# An antibody Fv against a Hymenobacter outer membrane protein

## The starting design and how it sat

The target was an outer membrane protein from Hymenobacter, possibly a single domain of it. All structures and outcomes here come from computed predictions, with no affinity measured.

Target sequence: MAEVLALLRQNPQLRLAVQGHTDNVGTAARNQQLSDDRASAVVTELTQAGIAAGRLQTAGFGQTKPLADNSTEEGRAKNRRVELVKL

Starting Fv: VH: QVQLQESGPGLVKPSETLSVTCTVSGGSISSVLVDWGWIRQPPGKGLEWIGSIEPLGSTDYNPSLKSRVTISVDTSKNQFSLKLSSVTAADTAVYYCAREVPTFDKESLRLRNSYIDHWGQGTLVTVSS VL: DIQMTQSPSTLSASVGDSVTITCRASQSIDNYLAWYQQKPGKAPKLLIYKASTLESGVPSRFSGSGSGTEFTLTISSLQPDDFATYYCQQYYDVPYTFGQGTKLEIK

Numbering runs sequentially along each chain and follows no antibody scheme. Binder residues are marked heavy or light; unmarked residues belong to the target.

CDR-H3 lay along the target strand running from R81 to L84. Heavy L109 and heavy L111 formed backbone hydrogen bonds with L84 and V82, while heavy F104 rested against E3, V4, L7 and L84. Heavy V32, L33 and L56 covered the helix from L34 to V42.

Salt bridges joined heavy E54 to R38, heavy D60 to R80, heavy K66 to E73, heavy R110 to E83 and light D93 to K78. Light V94 sat against E73, E74 and A77. Each later design was built from, and compared with, the best so far, called the incumbent.

## Hydrophobic contacts of CDR-H2 and CDR-H3

Heavy L56→D, in CDR-H2, was predicted to be deleterious. The leucine had rested on L34, and the aspartate design could not be docked with confidence. A charged group is probably a poor partner for this nonpolar spot on the helix.

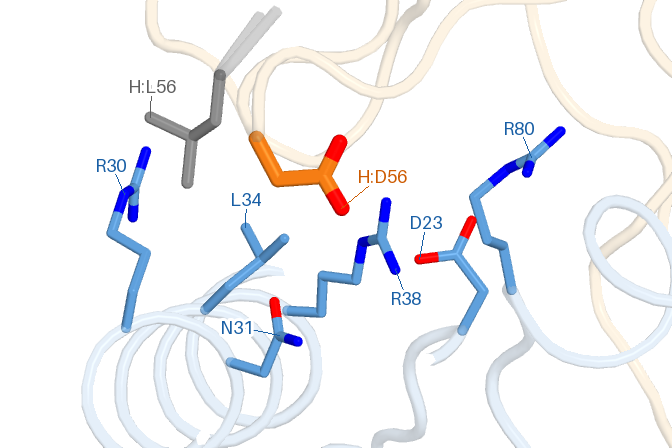
Heavy L56→D is shown near L34, R30 and R38, with the old side chain gray, the new one orange and target residues blue. These views use one predicted model apiece and draw its polar contacts as dashes; the discussion ignores those that don't recur across predictions.

Heavy F104→V/L111→V, both in CDR-H3, lowered predicted affinity. The phenylalanine had covered the patch around V4, L7 and L84, and the leucine had reached V42 and V82. No reliable binding geometry emerged. Valine may be too short for these surfaces, although the two mutations could not be judged separately.

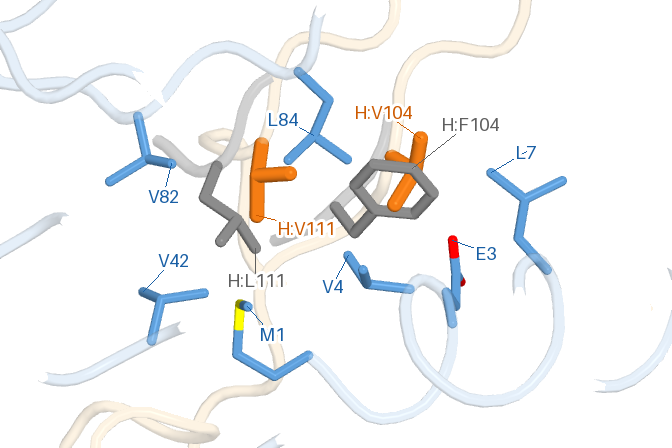
Heavy F104→V/L111→V is shown with V4, L7, V42, V82 and L84.

## The strand face and the edges of the site

Heavy R110→M, in CDR-H3, was favored by the calculation and became the incumbent. Arginine had paired with E83 but also lay near the positive R81. Methionine kept the packing on L67 and E83, and heavy L109 gained contact with K86. In this setting, relief from repulsion may have outweighed the lost salt bridge.

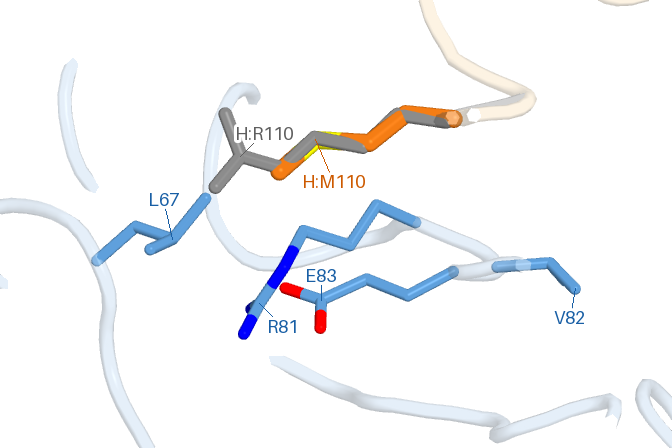
Heavy R110→M is shown with L67, R81 and E83.

With light Y92→K, in CDR-L3, predicted affinity rose sharply, and the lysine was carried forward. Neither side chain touched the target consistently. Elsewhere, hydrogen bonds appeared from the heavy V32 backbone to R38, from the heavy Y61 backbone to E73, and from heavy R112 to the K78 backbone. The effect was presumably indirect, perhaps through how the Fv was seated.

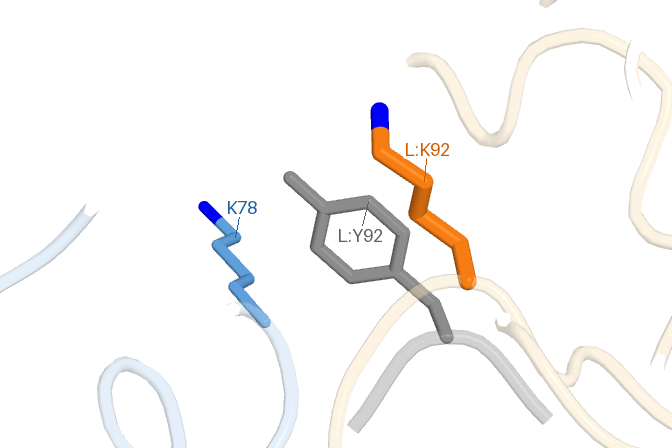
Light Y92→K is shown with K78.

Heavy K106→R, in CDR-H3, was predicted to be neutral, so the incumbent stood. Lysine had made no lasting contact, and arginine only grazed E3, L7, Q10 and N11. The position seemed too peripheral for this exchange of positive residues to matter.

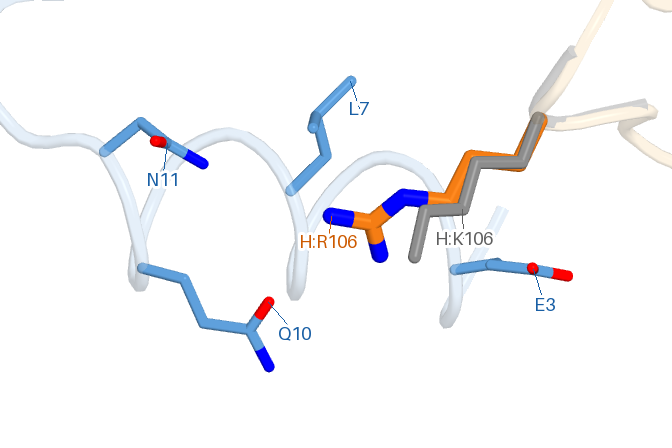
Heavy K106→R is shown with E3, L7, Q10 and N11.

The reversion heavy M110→R was strongly disfavored by the calculation. Methionine had been lying against L67, R81 and E83. Arginine recovered the E83 salt bridge, but packing on R81 gave way to the proximity of like charges, and heavy L111 lost V42. This agreed with the earlier comparison, at least in these surroundings.

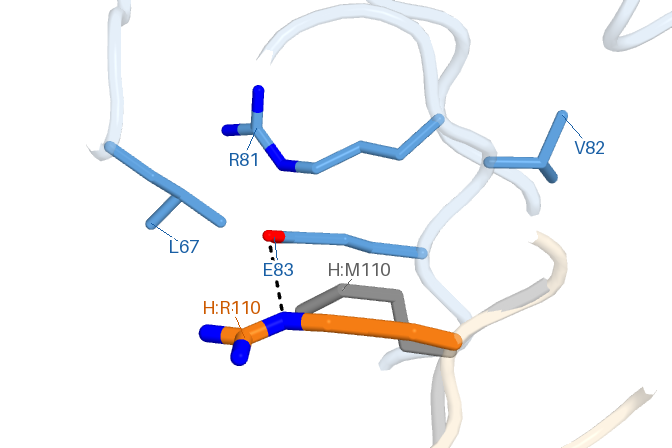
Heavy M110→R is shown with L67, R81 and E83.

## Around L34, R38 and K78

Heavy L56→D, now on the incumbent carrying heavy M110 and light K92, was predicted to be strongly deleterious. Aspartate still touched L34 and added a backbone hydrogen bond to R30, while heavy F104 gained L7. However, heavy S58 lost its hydrogen bond to D23, heavy M110 left R81, and heavy R112 stopped packing on K78. A carboxylate against L34 probably carries a desolvation cost that these gains could not repay.

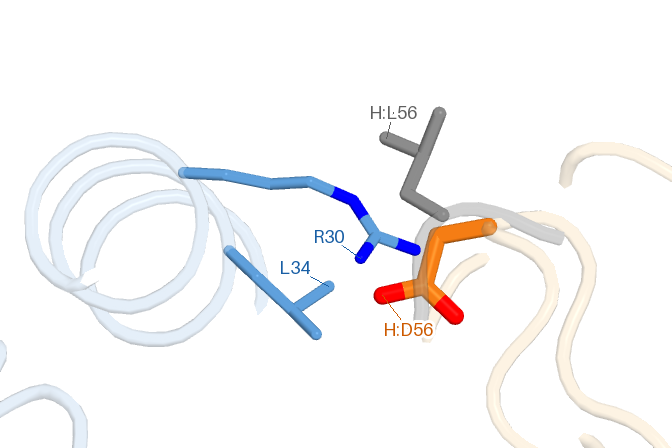
Heavy L56→D is shown with R30 and L34.

Predicted affinity fell steeply with light K92→Q. Glutamine brushed K78, where lysine had had no stable partner, and heavy F104 picked up L7. The hydrogen bonds from heavy V32 to R38 and from heavy R112 to K78 disappeared, as did the packing of heavy M110 on R81. Both bonds had arrived with the lysine, again suggesting an indirect role.

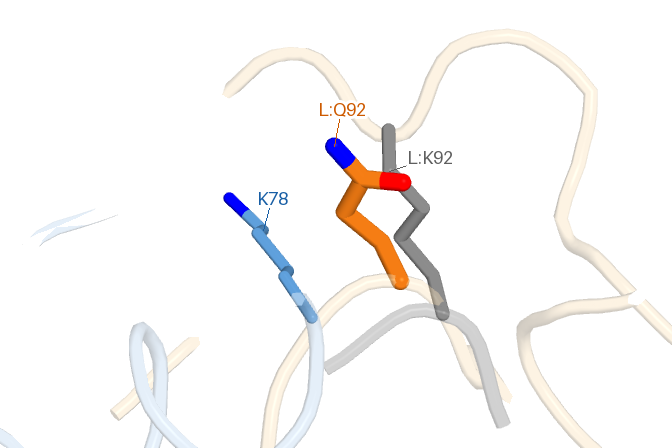
Light K92→Q is shown with K78.

Heavy L56→D combined with light K92→Q/V94→L was also heavily disfavored by the calculation. The aspartate again met L34 and R30, and the glutamine found no steady partner. Light L94 touched only A77, whereas valine had also reached E73 and E74. Heavy L33 gained M1, but heavy V32 lost its contacts with L34 and D37 and its bond to R38. Since the other two mutations were each unfavorable alone, the effect of light L94 remained unknown.

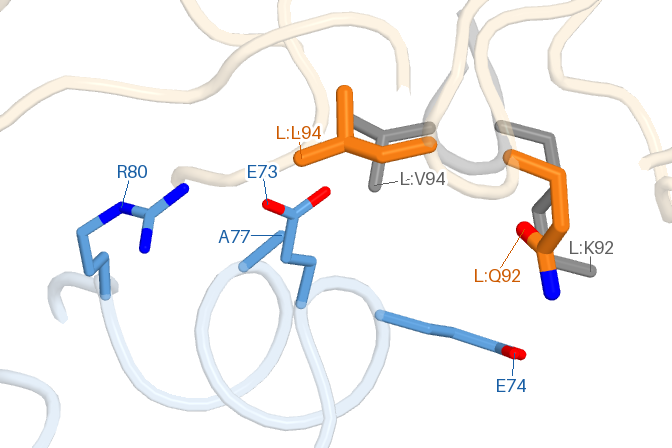
Light K92→Q/V94→L is shown with E73, E74, A77 and R80.

Heavy R112→Y, in CDR-H3, was predicted to be deleterious. Arginine had packed on K78 and R81 and donated a hydrogen bond to the K78 backbone; tyrosine retained only R81. Light K92 now lay near the like-charged K78, and the heavy V32 and heavy S58 hydrogen bonds were lost. Leaving K78 less well engaged, with a lysine beside it, may explain the drop.

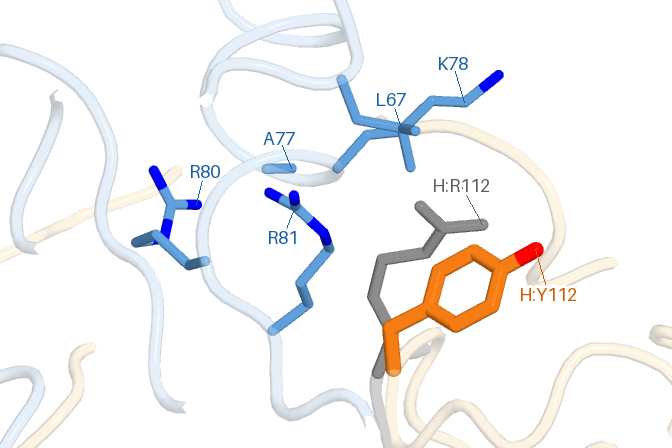
Heavy R112→Y is shown with L67, K78 and R81.

Heavy E54→T, in CDR-H2, caused a large fall in predicted affinity. Glutamate had formed a salt bridge with R38, which the short, neutral threonine scarcely reached. That pairing appeared to be worth much more than any relief from repulsion by nearby D23.

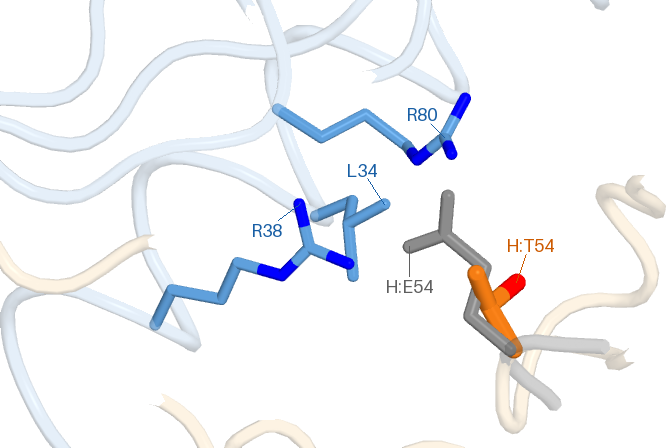
Heavy E54→T is shown with L34, R38 and R80.

## The R80 loop and the adjoining strand

Heavy D35→E/S108→L/M110→R was predicted to be beneficial, and all three mutations entered the incumbent. In CDR-H1, the longer heavy E35 formed a salt bridge with R80 where aspartate had made no regular contact. Heavy L108 lightly touched E83, which serine had not engaged, and heavy F104 gained L7.

Heavy R110 traded methionine's L67 contact for the E83 salt bridge, packing on R81 despite their like charges. Because this reversion had been so costly alone, the accompanying mutations probably compensated for it or changed its setting. The R80 bridge was a plausible contributor, but no design isolated it.

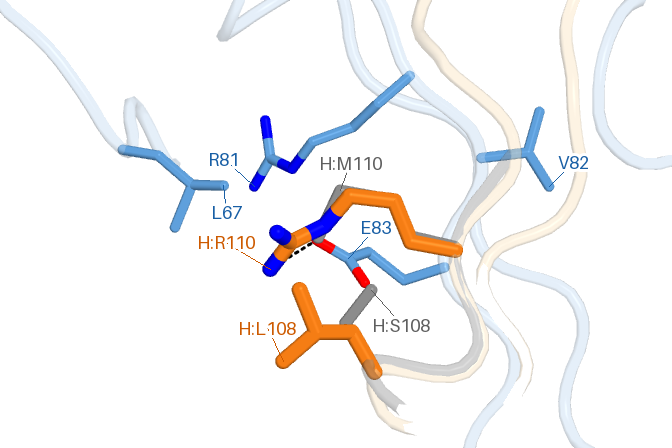
Heavy S108→L/M110→R is shown with L67, R81 and E83.

Heavy R112→Y together with light K92→Q raised predicted affinity and became the incumbent. Tyrosine gave up arginine's hydrogen bond but spread across L67, K78 and R81. Light Q92 made a backbone hydrogen bond to K78, where lysine had lacked a steady contact. Heavy N113 also bonded to K78 and heavy R110 regained L67, although heavy K66 stopped packing on E73.

Each mutation had been unfavorable alone on the previous incumbent. Removing both positive charges beside K78 may have let it settle among neutral partners, but the three intervening mutations could also have mattered.

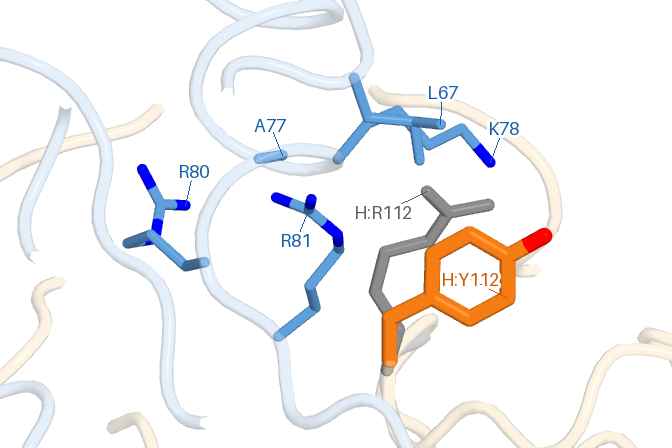
Heavy R112→Y is shown with L67, K78 and R81.

The calculation strongly disfavored heavy L111→G, in CDR-H3. Leucine had both packed on V82 and paired with its backbone, and the glycine design gave no trustworthy placement. Glycine can still form backbone bonds, so lost nonpolar bulk and added flexibility were the likely causes.

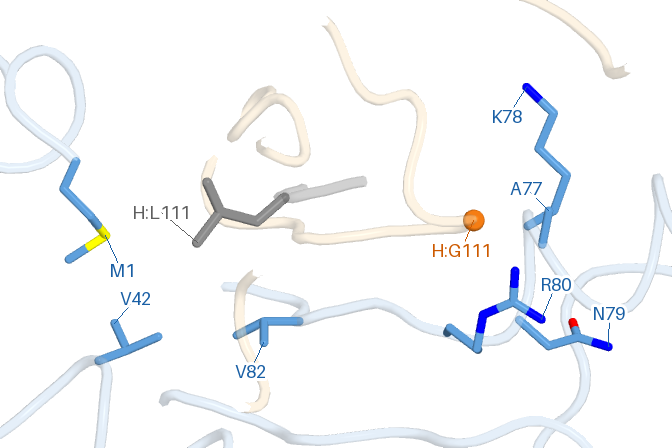
Heavy L111→G, laid onto the earlier design's pose, is shown with M1, V42 and V82.

Under heavy L109→R/R110→H, predicted affinity dropped markedly. Heavy R109 kept the backbone bond to L84 but lost leucine's packing on L84 and K86. Heavy H110 still touched L67 and E83, but left R81 and replaced the salt bridge with a hydrogen bond. Contacts along the helix shifted toward D37, A41 and E45, while heavy V32 lost L34 and its bond to R38, and heavy E35 lost R80. Arginine probably suits the surface of L84 and K86 poorly, though neither mutation was tested alone.

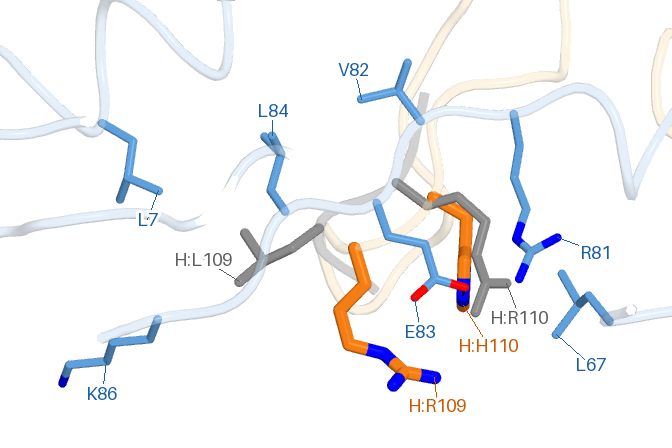
Heavy L109→R/R110→H is shown with L67, R81, E83, L84 and K86.

## The complete interface

The best design overall carried heavy D35→E/S108→L/R112→Y and light Y92→Q, with heavy R110 as at the start. Its predicted binding was far better than that of the starting Fv, and its interface was modelled with confidence.

Final Fv: VH: QVQLQESGPGLVKPSETLSVTCTVSGGSISSVLVEWGWIRQPPGKGLEWIGSIEPLGSTDYNPSLKSRVTISVDTSKNQFSLKLSSVTAADTAVYYCAREVPTFDKELLRLYNSYIDHWGQGTLVTVSS VL: DIQMTQSPSTLSASVGDSVTITCRASQSIDNYLAWYQQKPGKAPKLLIYKASTLESGVPSRFSGSGSGTEFTLTISSLQPDDFATYYCQQYQDVPYTFGQGTKLEIK

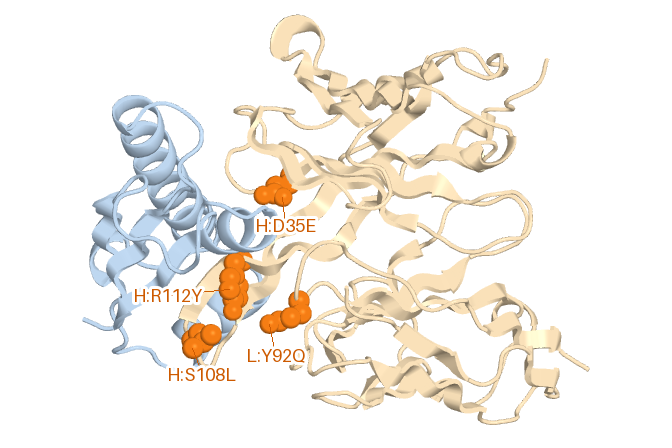
The final complex is shown with the target pale blue, the binder pale orange and side chains that differ from the start as orange spheres.

## What the target wants

The predictions favored a CDR-H3 paired with the target strand at V82 and L84 and supported by large nonpolar side chains: heavy F104, L109 and L111. The evidence was clearest for heavy L111, since the others changed only in combinations. On the helix, they favored nonpolar heavy L56 against L34 and acidic heavy E54 against R38. An acid long enough to reach R80, heavy E35, was part of a favored combination.

Around L67, K78 and R81, preferences depended on context. Methionine was favored over arginine at heavy 110 in direct comparisons, yet arginine served alongside heavy E35 and L108. Aromatic heavy Y112 and neutral, polar light Q92 were favored together in that same background, so these positions are best evaluated jointly.

The calculations argued against placing an acid on L34, removing the partner of R38, or shrinking the hydrophobic side chains of CDR-H3.